Researcher: The target is an alpha/beta hydrolase from Streptomycetaceae, possibly just one domain: MTASALHYEHPWIGRDVEDTATGRRGTLRAIAPDGDRPRPVAWLLPSGGGKEWTTDPEVLADPAPVT

The starting nanobody, numbered sequentially along its chain: QVQLVESGGGLVQAGGSLRLSCAVSGRLLSTDGIGWFRQAPGKEREFVATISRDGLLMLYADSVKGRFTISRDTAKNMVFLQMNSLKIEDTALYYCAVLPWDGGYPDDLESLVDYWGQGTQVTVSS

The two are predicted to dock like this:
Amino acid sequence: MTASALHYEHPWIGRDVEDTATGRRGTLRAIAPDGDRPRPVAWLLPSGGGKEWTTDPEVLADPAPVT
Amino acid sequence: QVQLVESGGGLVQAGGSLRLSCAVSGRLLSTDGIGWFRQAPGKEREFVATISRDGLLMLYADSVKGRFTISRDTAKNMVFLQMNSLKIEDTALYYCAVLPWDGGYPDDLESLVDYWGQGTQVTVSS
């Protein structure tokens, strides 16, 4: 079984969330593996553009309301 | 001690829908996930879907993505598998399972299962 045979879902994908590990906010783009890590990570986009970062899905909080 | 009771299996025509339920009794660890596996005749048991304890992270096998939805009702200790657009190849004995799952890759998720239910039969006919 390979990573391409599996699909992660999270109800906050597409929403602005807080990464409580860093105190930053960003848009949750995806839950997906990062290289050879044993667990998937959350991929976050900063508002206004810039470099995407990763964090643990378990530390995500405070999703912005859906408009 | 944990007990799992599946229900909702039956005979359904291809293209139809069926909702499986799993009643979970006993105390779960904070890292425990609840999942569904299935075994068709003559095949190895395979992963179908799993949901984290908090209900926020779900993982699906590619073969069921977009057709099956796992969910849970934490207040009632219930986990559900909504199966839509059923195909003949979905015919199998479906098992509810408790396993330590923190979102990791399921290279060998079956070997991690702590508790299995008895299984509920789903039969899809043409």
């Amino acid at each position: 079984m390979t990573a391409s045979a599996l699909h992660y879902e999270h109800p906050w994908i597409g929403r602005d969330v807080e990464d409580t590990a860093t105190g930053r906010r960003g848009t949750l783009r995806a839950i997906a593996p990062d290289g050879d890590r044993p667990r998937p990570v959350a991929w976050l986009l900063p508002s206004g553009g810039g470099k995407e970062w990763t964090t643990d899905p378990e530390v995500l909080a405070d999703p912005a309301p859906v408009t | 001690q944990v007990q799992l009771v599946e229900s909702g299996g039956g005979l359904v025509q291809a293209g139809g829908s069926l909702r499986l339920s799993c009643a979970v009794s006993g105390r779960l660890l904070s890292t425990d996930g609840i999942g569904w596996f299935r075994q068709a005749p003559g095949k190895e048991r395979e992963f179908v879907a799993t949901i984290s304890r908090d209900g926020l992270l779900m993982l699906y096998a590619d073969s069921v993505k977009g057709r099956f939805t796992i969910s849970r009702d934490t207040a009632k200790n219930m986990v559900f598998l909504q199966m839509n657009s059923l195909k003949i190849e979905d015919t199998a004995l479906y098992y509810c399972a408790v396993l330590p799952w923190d979102g990791g890759y399921p290279d060998d998720l079956e070997s991690l299962v702590d508790y299995w239910g008895q299984g509920t039969q789903v039969t899809v006919s043409s």

Modeller: All structures and effects on binding here are computed, not measured.

Researcher: Does G103M/G104N/Y105H in the binder's CDR3 improve predicted affinity? Both glycines hydrogen-bond through their backbones to target Y8, and Y105 rests on target A3.

Modeller: No, predicted affinity drops. The variant has no reliable placement, so its contacts are unknown. The loop may have needed glycine's flexibility to reach Y8, but the three mutations can't be separated.

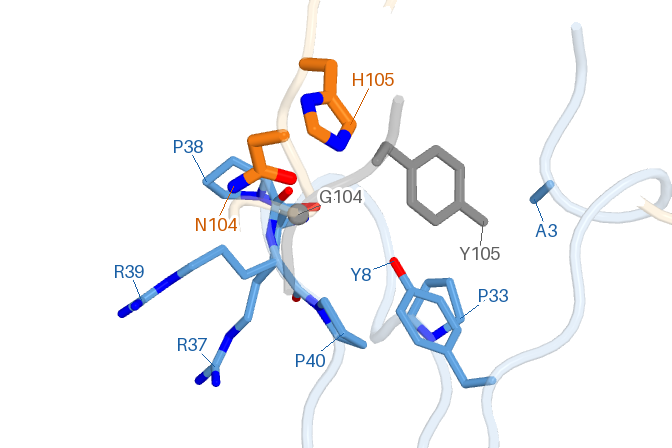
Y105H and G104N overlaid on the earlier pose near target A3, Y8 and R37 to P40, with old side chains gray, new ones orange and target residues blue. In every panel, a dashed line is a polar contact in that particular model; the text goes by what most predictions agree on, which may be fewer bonds.

Researcher: Is modelled binding tighter or looser after L29S/L109F? Neither leucine, in CDR1 and CDR3 respectively, consistently touches the target.

Modeller: Neither, in the prediction. The replacements also stay clear of the target, which probably explains it. The starting design remains the incumbent.

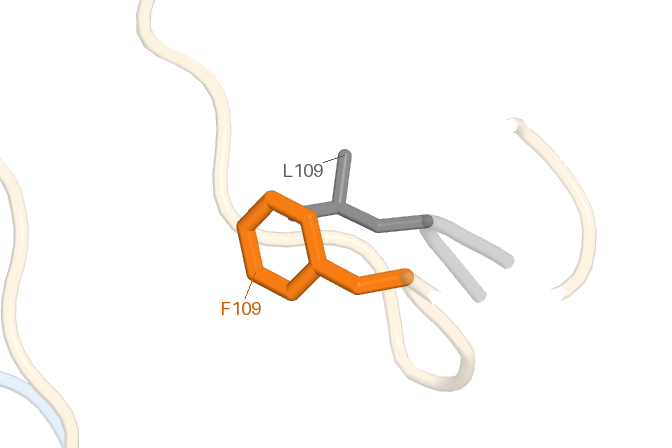
L109F, with no target residue close enough to draw.

Researcher: Is L56Y/D102K/D107R predicted to bind better or worse than the incumbent? L56 in CDR2 lies against target H10, P11 and W12. In CDR3, D102 forms a salt bridge with target R39, and D107 grazes target M1.

Modeller: Worse, as modelled, with no dependable pose. Lysine could repel R39, and tyrosine may be too bulky for the spot leucine fills.

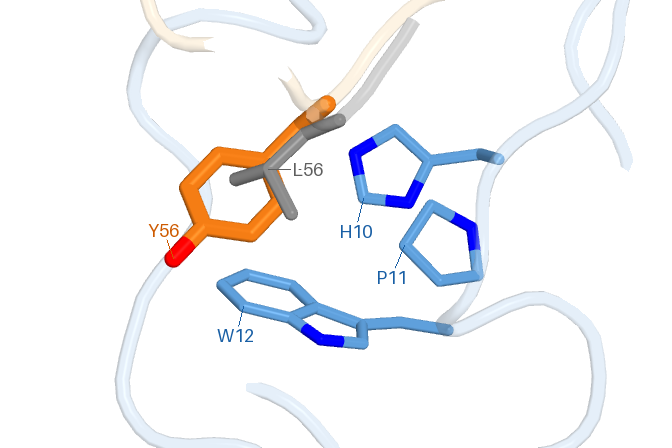
L56Y beside target H10, P11 and W12.

Researcher: Does L56V/L59V/D102P raise computed affinity? L56 and D102 have those same partners, and L59 in CDR2 covers target L6, H7 and Y8.

Modeller: No, predicted affinity falls, and the binder's position is again uncertain. Valine may be too short at 56, while proline removes the charge at 102 and constrains the backbone. No single mutation can be blamed.

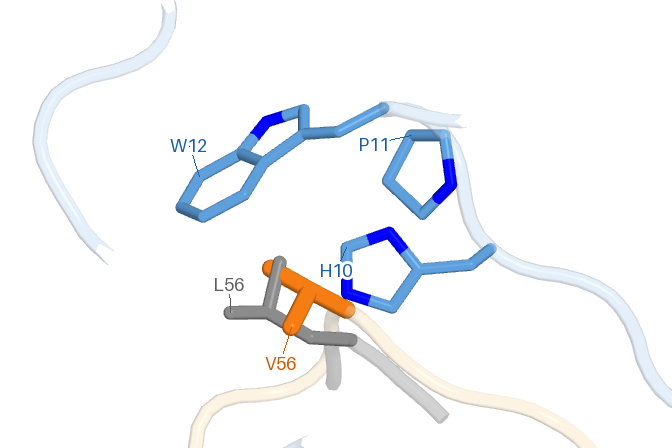
L56V beside target H10, P11 and W12.

Researcher: Is binding expected to be tighter or looser with S52G/L109I? Neither S52 in CDR2 nor L109 has a lasting target contact.

Modeller: Tighter, by prediction, so this becomes the incumbent. I109 meets target M1, and binder W101 settles against target Y8. G52 makes no firm contact. The added nonpolar packing may help, though either mutation could be behind it.

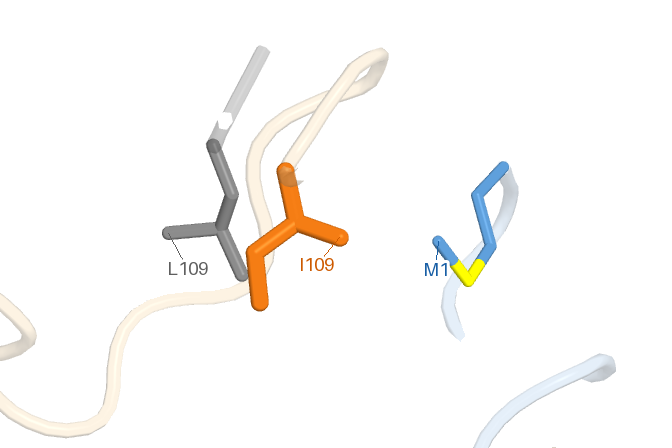
L109I beside target M1.

Researcher: Would D54R/L59V, both in CDR2, do better or worse in the prediction? D54 is out of contact, and L59 still covers target L6 to Y8.

Modeller: Better, as computed, and both carry forward. R54 lies against target E58 and hydrogen-bonds to the backbone of target E58 and L60. V59 keeps L6 and Y8. Binder R53, L57 and Y105 gain packing with target E58, P57 and R37 respectively, while binder L57 and W101 leave Y8 and D102 loses its packing against R39. A long, positive side chain plausibly suits this acidic loop better than aspartate, though its contribution isn't isolated.

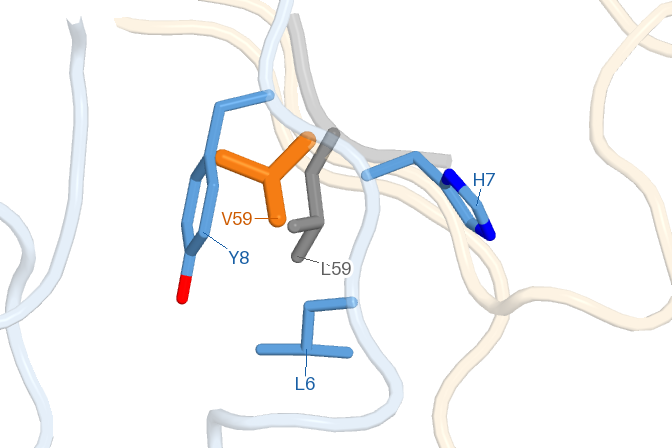
L59V beside target L6, H7 and Y8.

Researcher: Does Y105K/L112Q in CDR3 improve modelled affinity? Y105 now lies along target D36, R37 and P38, hydrogen-bonding to the D36 backbone. L112 has no regular partner.

Modeller: No, predicted affinity is steady, so the incumbent stays. K105 retains only P38, and Q112 stays off the target. The tyrosine's extra contacts seem dispensable.

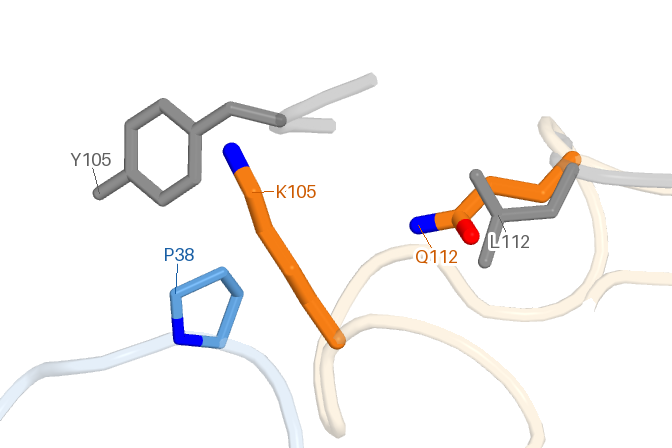
Y105K and L112Q with target P38, the old binder overlaid on the new pose.

Researcher: Is predicted binding tighter or looser after R54S/V59L/P106S? R54 holds the backbone of target E58 and L60, V59 touches target L6 and Y8, and P106 in CDR3 has no stable contact.

Modeller: Much looser, in the prediction. S54 hydrogen-bonds to E58 but loses the backbone bonds. L59 regains target H7, and S106 makes no contact. Binder F47 leaves L6 and Y105 leaves target R37 and P38, and gains such as a salt bridge from binder R53 to target D56 don't compensate. Losing arginine's reach is a plausible cause, but so is the return to leucine.

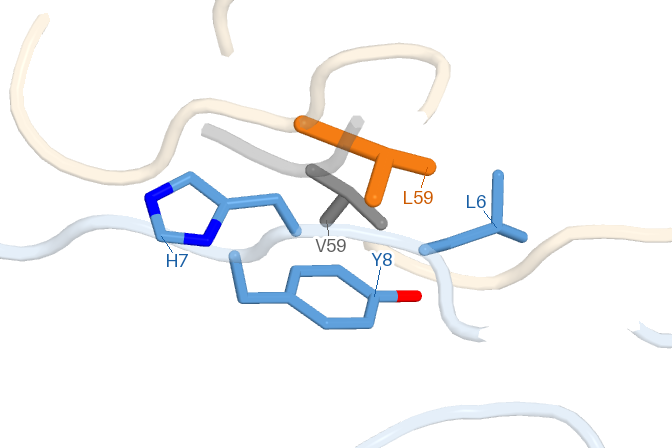
V59L beside target L6, H7 and Y8.

Researcher: Would M58H/W101Q/Y105I be expected to bind better or worse? M58 in CDR2 touches target E9 and pairs with its backbone. W101 leans on target R39, and Y105 on target D36 to P38.

Modeller: About the same, as modelled, so nothing is kept. H58 preserves the backbone bond, Q101 still meets R39, and I105 turns to target L6. Backbone pairing needs no particular side chain, which may explain the tolerance at 58.

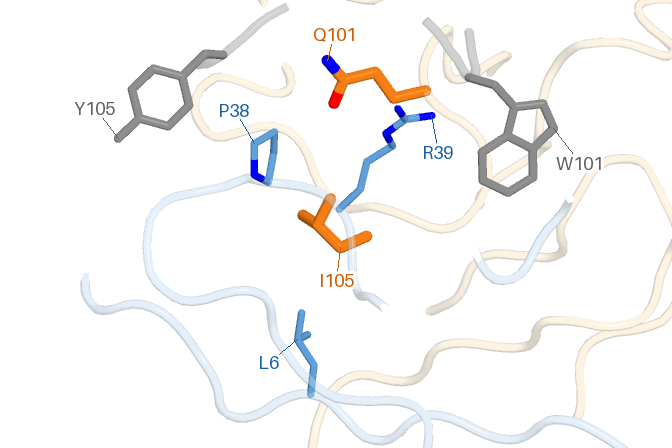
Y105I and W101Q with target L6, P38 and R39, the old binder overlaid on the new pose.

Researcher: Does computed affinity rise with G52E/L99V? G52 just brushes target E58, and L99 in CDR3 sits apart from the target.

Modeller: No, it is predicted to drop. Neither new residue engages the target, and binder Y105 slips off target R37 and P38. Glutamate near E58 might bring repulsion or crowding, although V99 could also reshape CDR3.

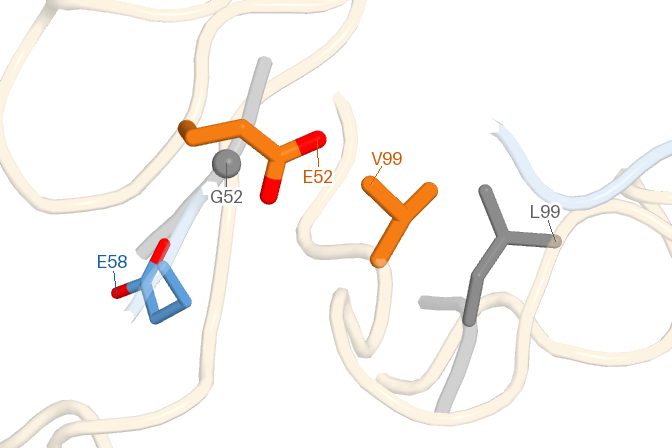
G52E and L99V, with target E58.

Researcher: Is modelled binding tighter or looser with Y105D/P106V? Y105 lies along target D36 to P38, while P106 has no partner.

Modeller: Neither, really, in the prediction, and the incumbent stands. D105 only skims P38, but V106 reaches target A3 and L6, and binder W101 picks up target P57. The gains and losses may cancel.

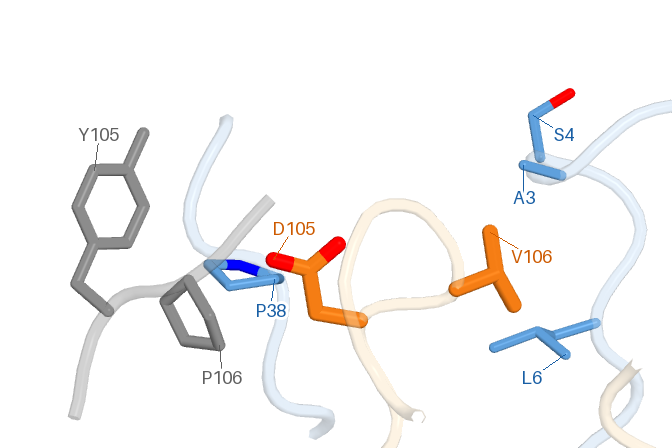
Y105D and P106V with target A3, S4, L6 and P38, the old binder overlaid on the new pose.

Researcher: Would P100N/G103S/P106S, all in CDR3, be expected to fare better or worse? The P100 backbone hydrogen-bonds to target R39, G103 grazes R39, and P106 is uninvolved.

Modeller: Far better, as computed, making it the new incumbent. Yet N100 and S103 have no persistent contacts, and S106 only brushes target P38. Elsewhere, binder W101 gains P38, binder L57 gains target P40, and framework K65 forms a salt bridge with target E9. Binder R53 and Y105 lose packing. Removing two prolines may let the loop settle differently, but the contacts don't fully explain so large a gain. P106S also appeared in a much poorer design.

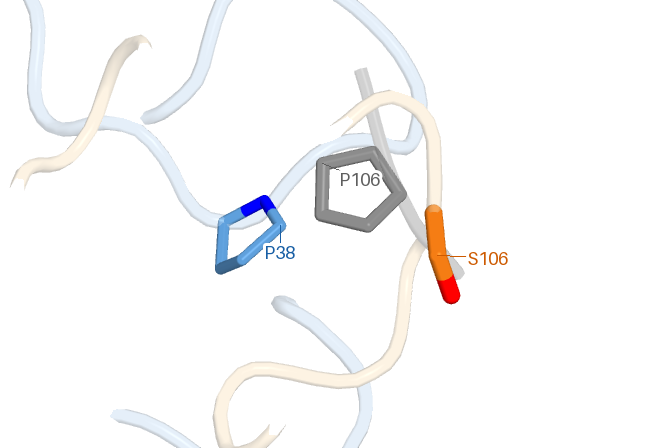
P106S beside target P38.

Researcher: Does L56G/L99I/G104Y improve modelled affinity? L56 sits against target H10, P11 and W12, L99 is out of contact, and the G104 backbone hydrogen-bonds to target R37.

Modeller: No, predicted affinity drops sharply. G56 loses W12 and only skims its other neighbours. Y104 grazes target P38 without the R37 bond, and I99 makes no contact. Binder R54 also lets go of target L60. Stripping the leucine from those rings is a likely cost, though losing glycine at 104 may matter too.

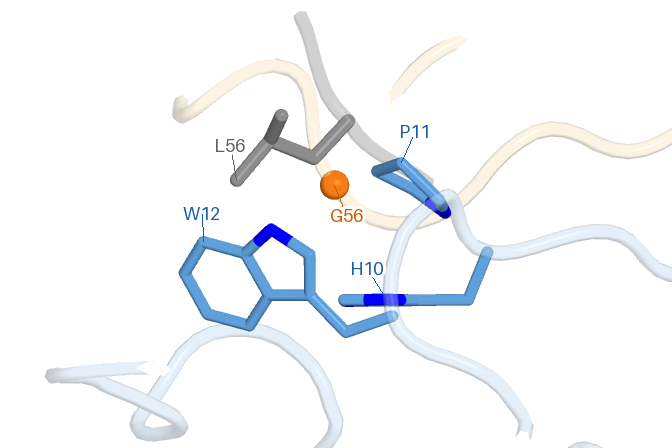
L56G beside target H10, P11 and W12.

Researcher: Is predicted binding tighter or looser after L56S/I109D? L56 has the same partners, and I109 now rests on target P38.

Modeller: Much looser, as computed, with no trustworthy pose. Both mutations put polar groups where hydrocarbon met a proline ring, so either could be costly.

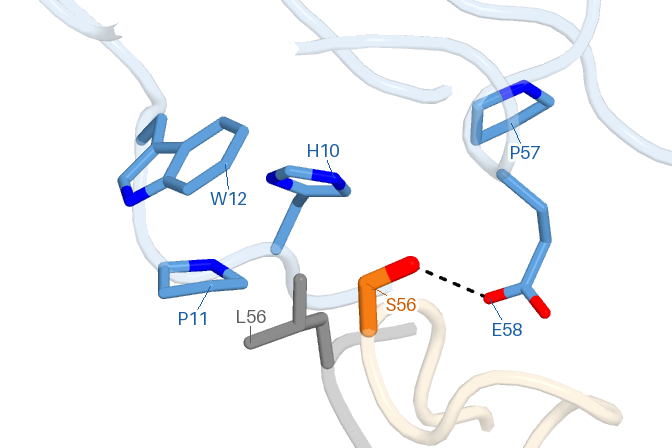
L56S with target H10, P11, W12, P57 and E58.

Researcher: Is V59I/D102Y/D107Y predicted to bind better or worse? V59 touches target L6 and Y8, D102 has its salt bridge with target R39, and D107 lightly contacts target M1 and D36 to P38.

Modeller: About the same, by prediction, so the incumbent remains. I59 keeps both partners and adds target P40. Y102 lies against R39, and Y107 against D36 and R37. The salt bridge appears replaceable, perhaps because new packing makes up for it.

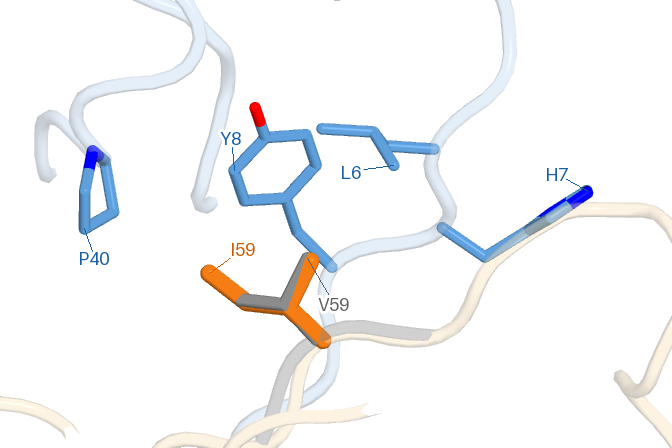
V59I with target L6, H7, Y8 and P40.

Researcher: Does M58H/Y105E/S111A improve computed affinity? M58 touches target E9 and pairs with its backbone, Y105 now only grazes target R37, and S111 in CDR3 has no contact.

Modeller: Yes, predicted affinity improves, and all three are kept. E105 forms a salt bridge with R37, H58 keeps the backbone bond, and A111 stays clear. Target M1 gains packing from binder A61 and backbone hydrogen bonds with binder D108 and I109. Binder D102 loses its bridge to target R39, and binder L57 leaves target P57. E105 is a plausible contributor, but it isn't isolated. The earlier design with D105 made no gain, perhaps because aspartate is shorter or the loop sat differently.

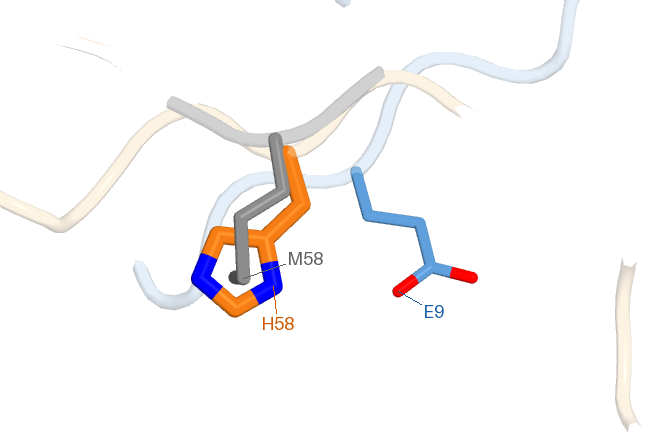
M58H beside target E9.

Researcher: Which design is best overall?

Modeller: That one, predicted to bind far better than the start and with a confidently modelled interface: QVQLVESGGGLVQAGGSLRLSCAVSGRLLSTDGIGWFRQAPGKEREFVATIGRRGLLHVYADSVKGRFTISRDTAKNMVFLQMNSLKIEDTALYYCAVLNWDSGESDDIEALVDYWGQGTQVTVSS

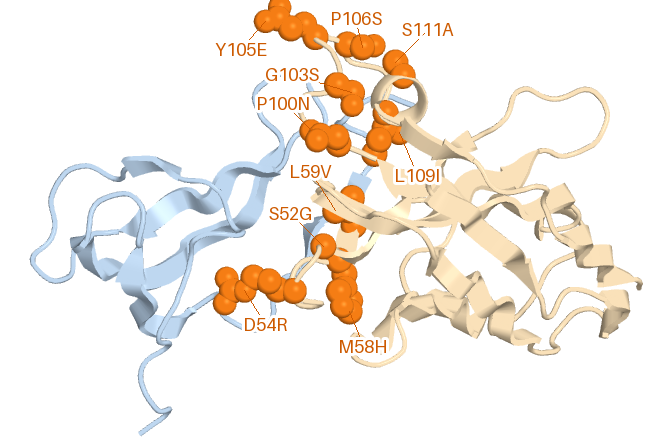
The whole final complex, target pale blue and binder pale orange, with side chains that differ from the start as orange spheres.

Researcher: What does this target want from a binder?

Modeller: The predictions favor backbone pairing along its N-terminal segment, with binder H58, Y60 and D62 bonding to target E9, H7 and A5, and binder K65 adding a salt bridge to E9. Nonpolar side chains support this: valine or isoleucine at binder 59 against target L6 and Y8, F47 against target M1 and L6, and L57 against target P40. The predictions also favor leucine at binder 56, against target H10 to W12, and arginine at 54, reaching the backbone of target E58 and L60.

In CDR3, the best design has N100, S103 and S106 perhaps shaping the loop, W101 against target P38 to P40, I109 at target M1 and P38, and glutamate at the otherwise tolerant position 105, facing target R37.

The predictions argue against replacing binder L56 or G104, shortening R54, or putting acids at 52 or 109. Each of those came with other mutations, so the blame is inferred.